Mutations in a minibinder directed against an adhesin

Target sequence (adhesin, possibly a single domain): MLEGYSTNVTVAANASVPFNNVTIEKGCTAKLDAPGSIALNKSGVYMVTVDAAGIPSTAGIMSIQLSKDGVLQPQAQSAVTGATTDVDNMSFTTLVQVRQDNTCSCCSSPVVIRVVNTGVPVTYNIVNIVVTKVC

Starting minibinder sequence (80 residues): SYEEMRRKIFLKFFKEQEKIFKEVIKKKKSSSFKELKKFIRKEAKKLFKKFVKNGSVKITKMLKNMLKSVKKSLIDFIKS

Predicted starting complex, target first:
Amino acid sequence: MLEGYSTNVTVAANASVPFNNVTIEKGCTAKLDAPGSIALNKSGVYMVTVDAAGIPSTAGIMSIQLSKDGVLQPQAQSAVTGATTDVDNMSFTTLVQVRQDNTCSCCSSPVVIRVVNTGVPVTYNIVNIVVTKVC
Amino acid sequence: SYEEMRRKIFLKFFKEQEKIFKEVIKKKKSSSFKELKKFIRKEAKKLFKKFVKNGSVKITKMLKNMLKSVKKSLIDFIKS
Repeated sequence: MLEGYSTNVTVAANASVPFNNVTIEKGCTAKLDAPGSIALNKSGVYMVTVDAAGIPSTAGIMSIQLSKDGVLQPQAQSAVTGATTDVDNMSFTTLVQVRQDNTCSCCSSPVVIRVVNTGVPVTYNIVNIVVTKVC
Repeated sequence: SYEEMRRKIFLKFFKEQEKIFKEVIKKKKSSSFKELKKFIRKEAKKLFKKFVKNGSVKITKMLKNMLKSVKKSLIDFIKS
């Protein structure tokens, strides 16, 4: 299980959301290997949940979306029309399957996930992620 | 602070959500689509009531968004 969060971070359009704080890291299944990058090191099914609250830099569509190995996941997105005067909320849960690639599940080529700010630039008061292997 | 309270409630909700996902994954092998769909809807309602009833009203918008996404993810899973 991995839990990470950031407070008061500004993320440009199409940039990865950084998770600057790790509060839970159990086992070798999921690891934050860079602020915006989570490695899923074992084969299986992962439950990924993201929660965000922020203010857009300009009025427009706020959107967060999961990326899997650089490919945006259409079913792992939350979007809201944002105004610069209000804190807006986005959240999603998704399942990510990691197939056995060839060899060691802890040492092999991991699946890398990122949370991408796919709408207007946002200053996030809080962004949270939890990742756990469910089977 | 609001951010710390939100993070703690988020984590608690996630842990209850994990129990539901694990149960659905287990039941998928032995239950019909209709039975699973009914189970998901029932458990989602229980989960929402638990967090609203326990004084989580200040973050109701977050809880509604998370619940909608949980139901969607589980329904998509049992279809596959």

The site lay across the target's β-strands and mixed nonpolar side chains with threonines and a few charged groups. Binder helix 1 ran from target D51 and N128, past T49 and V130, to M47, L95 and V134, while helix 3 lay along target S91, F92, T93 and L95. All structures and binding effects described here were computed, and none was measured. Each mutant was made from, and compared with, the running best, which was initially the starting design. Residues belong to the binder unless marked as the target's.

Mutant 1. F10Y was predicted to impair binding severely. F10, in helix 1, had rested against target T49, V50, D51, N128, I129 and V130. Tyrosine made a hydrogen bond to the backbone of target T49 but lost touch with target V50 and I129. The hydroxyl probably kept the ring from seating fully, a cost the new bond did not repay.

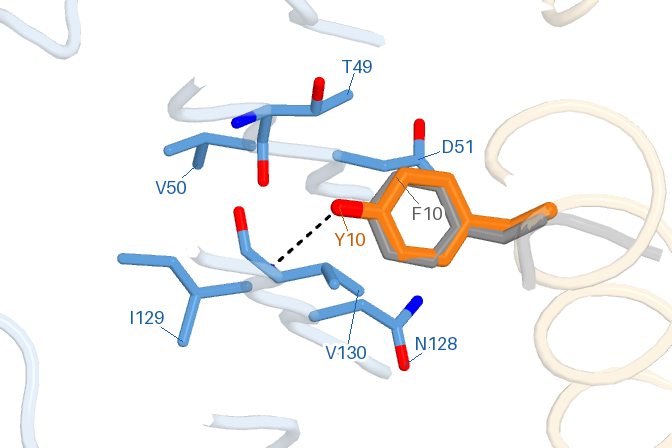
F10Y beside target T49, V50, D51, N128, I129 and V130, with the old side chain in gray, the new one in orange and target residues in blue. The close-ups each come from a single predicted structure, whose polar contacts are dashed; the text goes by what most predictions agree on, which may be fewer bonds.

Mutant 2. V70F left predicted binding about the same. V70, in helix 3, touched target T93, and the larger phenylalanine also reached target M47. Elsewhere, F21 gained contact with target V134 and C135, while L11, F14 and Q17 each gave up a partner. There seemed to be room for a ring but no net benefit, and valine was retained.

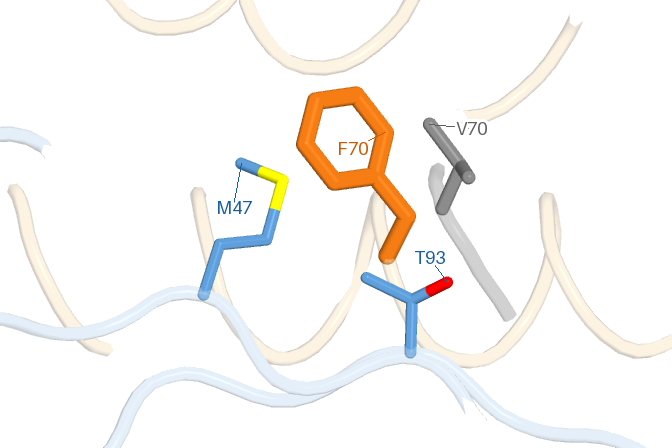
V70F with target M47 and T93.

Mutant 3. With K22E, predicted binding was weaker. K22, in helix 1, had lain against target V134, whereas glutamate held no lasting contact with the target. Lysine's long hydrocarbon stem can cover a nonpolar neighbor, and a shorter side chain ending in a negative charge was presumably less suited to that role.

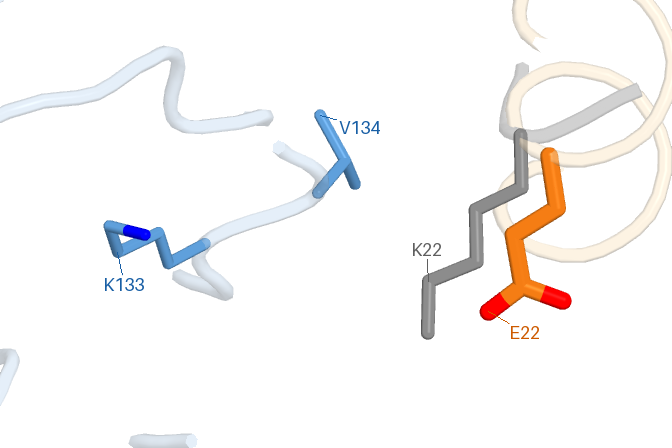
K22E with target K133 and V134.

Mutant 4. F14M was predicted to improve binding, and it became the running best. F14, in the middle of the helix 1 binding face, had touched target M1, M47, T49, V130 and T132; methionine kept only target T49 and V130. However, new hydrogen bonds joined E18 to target T132, N65 to target S91 and S69 to target T93, although R7 lost its salt bridge to target E3. A slimmer, flexible side chain may have let the helices settle more comfortably against the strands.

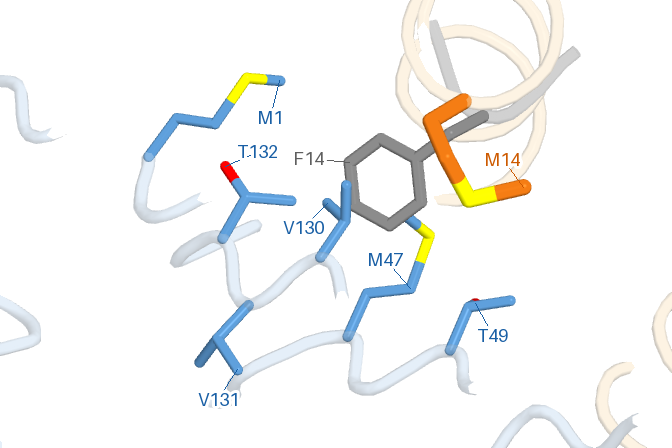
F14M with target M1, M47, T49, V130, V131 and T132.

Mutant 5. R7V+M14L ranked far lower than the running best. Valine at position 7, early in helix 1, touched target I126 instead of arginine's partner, target Y5. Leucine met target T49 and V130 just as methionine had, but the hydrogen bonds from E18 to target T132 and from S69 to target T93 disappeared. The shorter reach at 7 or the branching at 14 could have been responsible; the two were not separated.

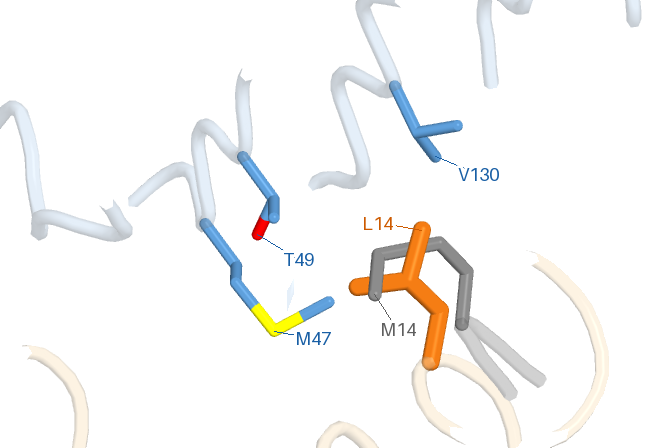
M14L with target M47, T49 and V130.

Mutant 6. R7M+K22W was predicted to be very harmful. R7 and K22 had touched target Y5 and V134 at opposite ends of the helix 1 interface, and both mutations replaced a positive charge with a hydrophobic group. The mutant could not be placed reliably on the target, so its contacts offered no explanation, and neither mutation could be singled out.

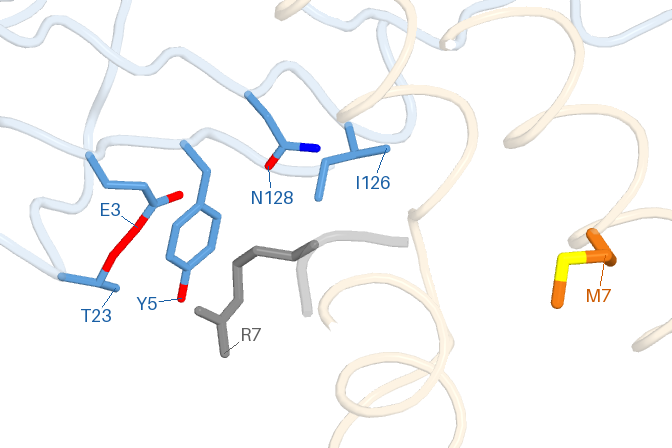
R7M, laid onto the earlier design's pose, with target E3, Y5, T23, I126 and N128.

Mutant 7. M14H was predicted to bind more weakly. Histidine kept methionine's contacts with target T49 and V130, added target M47 and made hydrogen bonds to target T49 and T132. Meanwhile, Q17 lost its bond to target T49 and F21 parted from target M47. The polar ring may have competed with Q17, and burying it probably cost more than its new bonds returned.

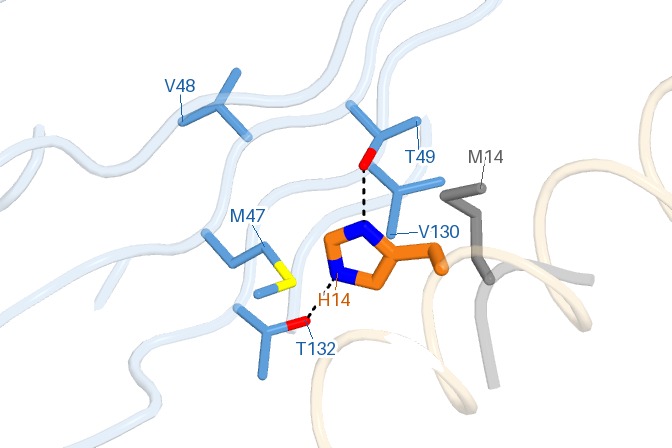
M14H with target M47, V48, T49, V130 and T132.

Mutant 8. M14H+Q17E also ranked lower than the running best. Histidine made the same contacts as in mutant 7. Glutamate, one helical turn along, preserved glutamine's contact with target M47 and its hydrogen bonds to target T49 and T93, while K22 and I25 drew away from target V134. Since M14H alone had been unfavorable, Q17E evidently did not rescue it, but its own effect remained uncertain.

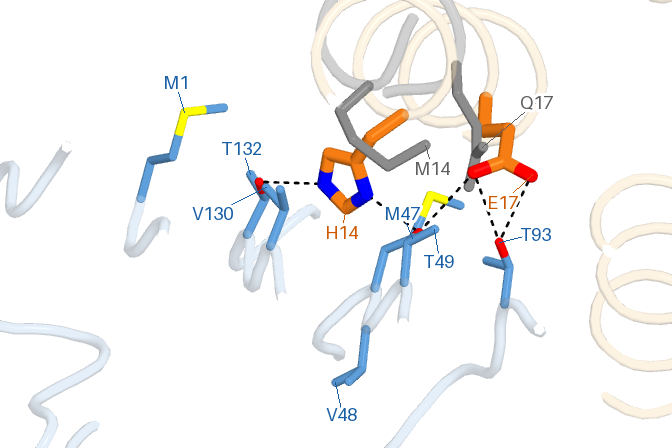
M14H+Q17E with target M1, M47, V48, T49, T93, V130 and T132.

Mutant 9. Predicted binding was much weaker for M14I+F21L. Isoleucine retained the contacts of M14 with target T49 and V130. F21, further along helix 1, had spanned target M47, T93 and L95; leucine exchanged target T93 for V134. Hydrogen bonds from Q17 to target T49 and from E18 to target T132 were lost as well. Both mutations kept nonpolar character, which suggested a problem of shape at one or both positions.

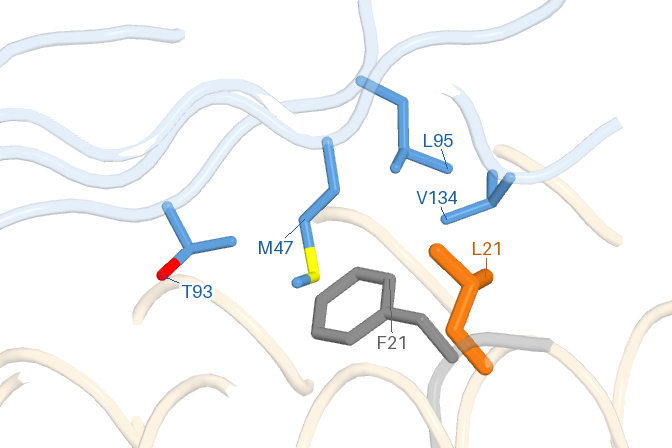
F21L with target M47, T93, L95 and V134.

Mutant 10. F21L alone was predicted to impair binding greatly. Leucine again touched target M47, L95 and V134 without reaching target T93, and K22 lost its contact with target V134. The broad face of phenylalanine appeared to cover this largely nonpolar patch in a way that leucine could not. This mutation was enough to account for mutant 9, leaving the effect of M14I unresolved.

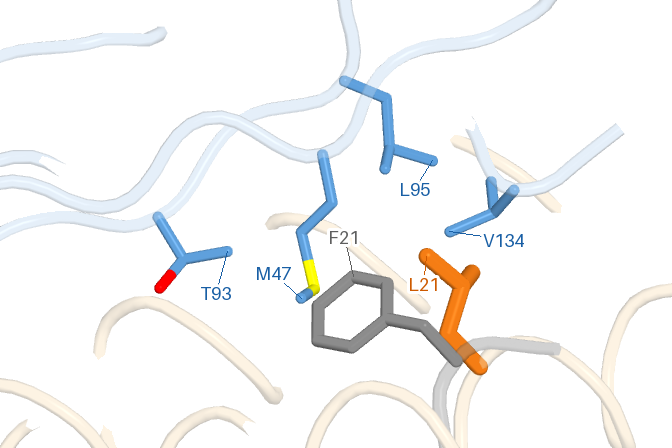
F21L with target M47, T93, L95 and V134.

Mutant 11. Y2H was predicted to be harmless, though it offered no gain and was not kept. Y2, at the start of helix 1, only grazed target N89, and histidine had no persistent partner. The position was probably too peripheral to matter much. The bonds that N65 and S69 had gained in mutant 4 vanished here, suggesting that they were not essential.

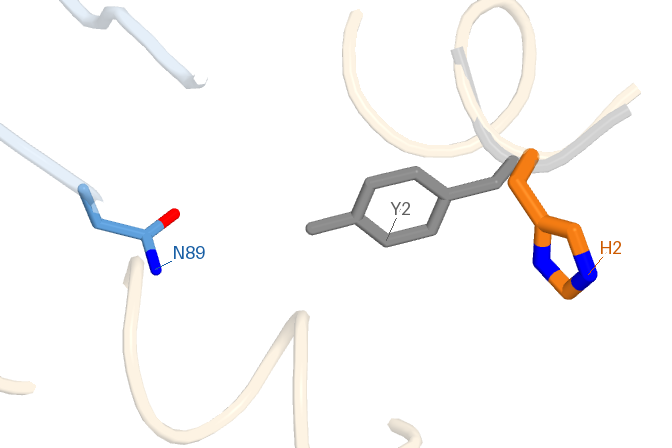
Y2H with target N89.

Mutant 12. R7K+L11M ranked about level with the running best and was not adopted. Lysine touched target Y5 as arginine had. Methionine at position 11, one turn further along helix 1, kept leucine's contact with target E3 but not with target I24. The pair preserved a long cationic side chain at 7 and a nonpolar one at 11, which may explain why it was tolerated.

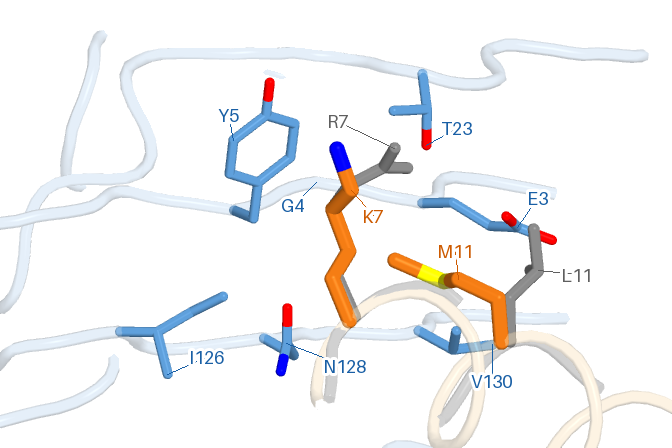
R7K+L11M with target E3, G4, Y5, T23, I126, N128 and V130.

Mutant 13. K22R made little difference to predicted binding, and lysine stayed. Arginine maintained the contact with target V134 and added hydrogen bonds to the backbone of target K133 and V134, while E18 lost its bond to target T132. Bonds at an exposed edge compete with water and often yield little. Together with K22E, this suggested that a long, positive side chain suited position 22.

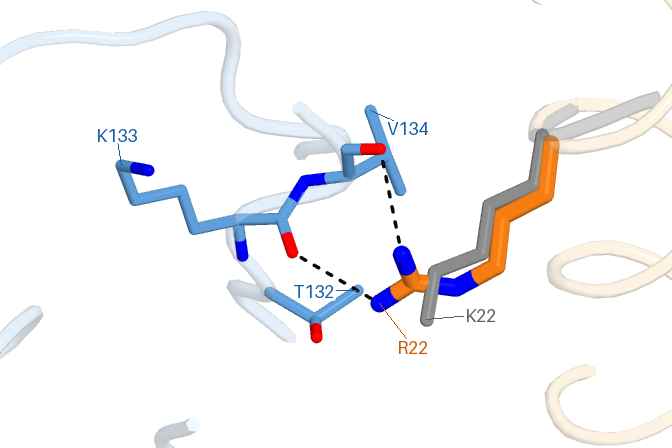
K22R with target T132, K133 and V134.

Mutant 14. Q17P ranked far lower. Q17 had lain against target M47 and linked target T49 and T93 through hydrogen bonds, whereas proline merely brushed target M47. Proline cannot make those side-chain bonds, and it also lacks the backbone NH needed in the middle of a helix. Lost bonding and distortion of helix 1 may both have contributed.

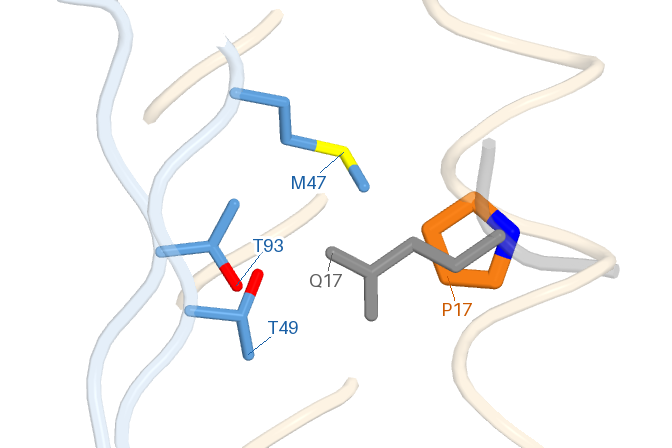
Q17P with target M47, T49 and T93.

Mutant 15. E18D was predicted to be harmful. E18, in helix 1, had both touched target T132 and formed a hydrogen bond with it; aspartate kept the contact without the bond. Because the charge was unchanged, the likely causes were the shorter reach of aspartate and its poorer fit to a helix.

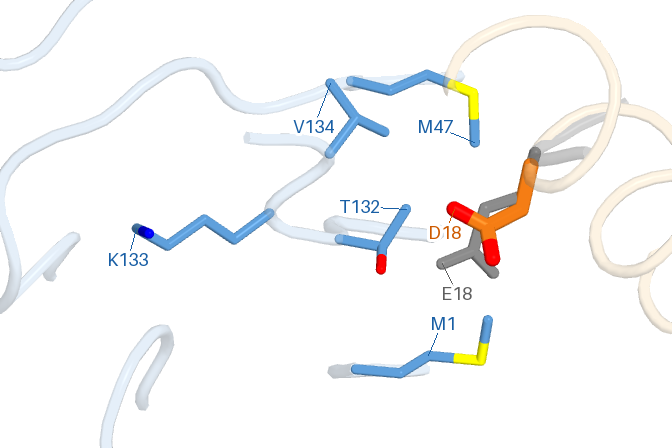
E18D with target M1, M47, T132, K133 and V134.

Mutant 16. R6S+V70F was predicted to bind far more weakly. R6, early in helix 1, had formed a salt bridge with target D51 and a hydrogen bond with target N89, and had touched target A53. Serine only skimmed target D51 and N128. Phenylalanine at 70 met target M47 and T93, while Q17 lost its bond to target T49. V70F had been neutral in the starting design, so loss of the arginine was the likelier cause, although R6S was not tried alone.

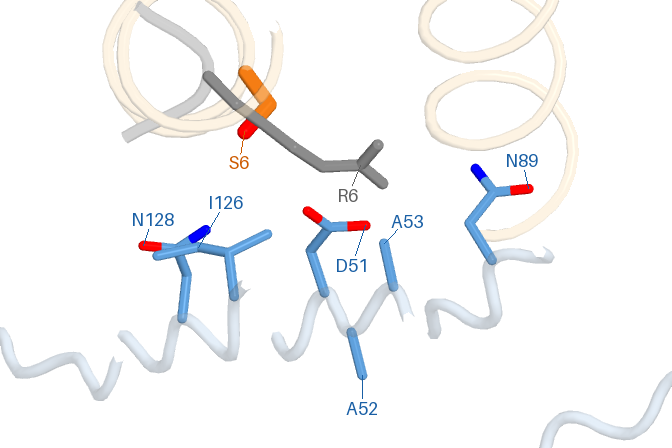
R6S with target D51, A52, A53, N89, I126 and N128.

Mutant 17. With F10N+L11K, predicted binding was much weaker. Of the broad patch that F10 had covered, asparagine reached only target N128, to which it made a hydrogen bond. Lysine at 11 formed a salt bridge with target E3 but gave up leucine's contact with target I24. The new polar pairings apparently could not replace the lost nonpolar surface. This agreed with the sensitivity seen in F10Y, though L11K may have shared the blame.

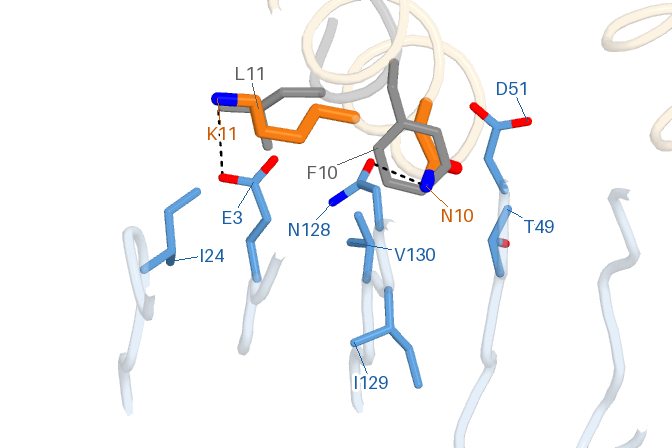
F10N+L11K with target E3, I24, T49, D51, N128, I129 and V130.

Mutant 18. E18L was predicted to impair binding. Leucine touched target M47 as well as T132 but could not make glutamate's hydrogen bond, and K22 came away from target V134. With E18D, this pointed to a preference for a side chain both long and polar. The bond itself was probably only part of the reason, since mutant 13 had lost it without penalty.

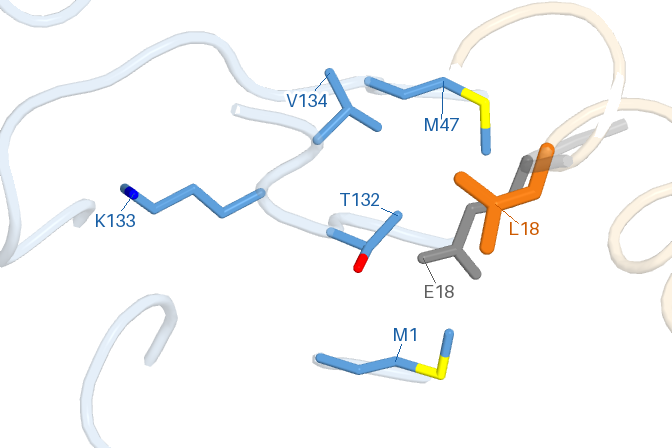
E18L with target M1, M47, T132, K133 and V134.

Mutant 19. S31K+M66L was predicted to bind more tightly, and it became the running best. Position 31, in a loop, had no regular contact with the target as either serine or lysine. In helix 3, M66 had only lightly touched target D51 and S91, whereas leucine settled against target S91; V70 also sat more firmly on target T93. A better seating of helix 3 was a plausible explanation, but an indirect effect of the loop mutation could not be excluded.

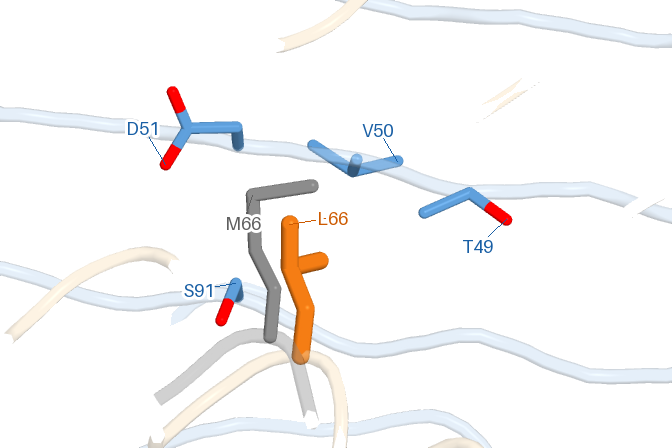
M66L with target T49, V50, D51 and S91.

The best design overall carried F14M+S31K+M66L. It ranked far higher than the starting design, and its interface was predicted with confidence.

Final minibinder sequence: SYEEMRRKIFLKFMKEQEKIFKEVIKKKKSKSFKELKKFIRKEAKKLFKKFVKNGSVKITKMLKNLLKSVKKSLIDFIKS

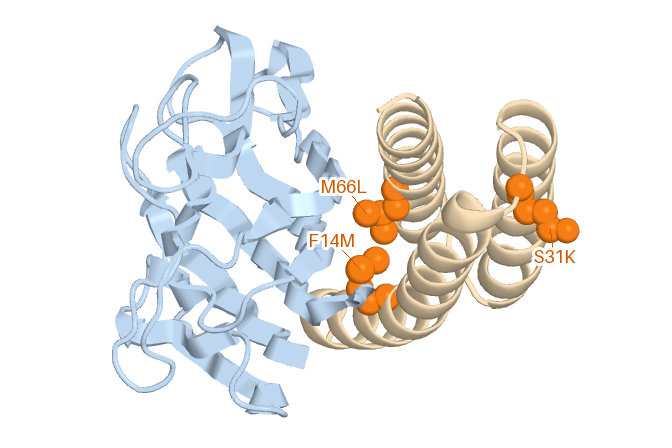
The whole final complex, with the target in pale blue, the binder in pale orange and the side chains that differ from the start as orange spheres.

For this target, the predictions favored a helix 1 anchored by two phenylalanines: F10 on the patch around target T49, N128 and V130, and F21 on target M47 and L95. Between them, the flexible, nonpolar M14 was preferred to phenylalanine or histidine. The favored polar residues were long enough to reach their partners, with Q17 bonding to target T49 and T93, E18 to target T132 and, on less direct evidence, R6 to target D51 and N89. Lysine or arginine suited position 22 beside target V134. Long cationic side chains also appeared suitable at 7, and nonpolar ones at 11, though these positions were changed only in pairs. Helix 3 supported the interface along target S91 to L95, with leucine at 66 favored in combination with K31, and positions 2 and 70 tolerated the alternatives tried singly.

The predictions argued against a hydroxyl on the ring at 10, leucine in place of the ring at 21, proline at 17, a shortened or nonpolar side chain at 18 and a negative charge at 22. Added hydrogen bonds were a poor guide to predicted affinity, particularly where they came from placing a polar group in the nonpolar center of the interface.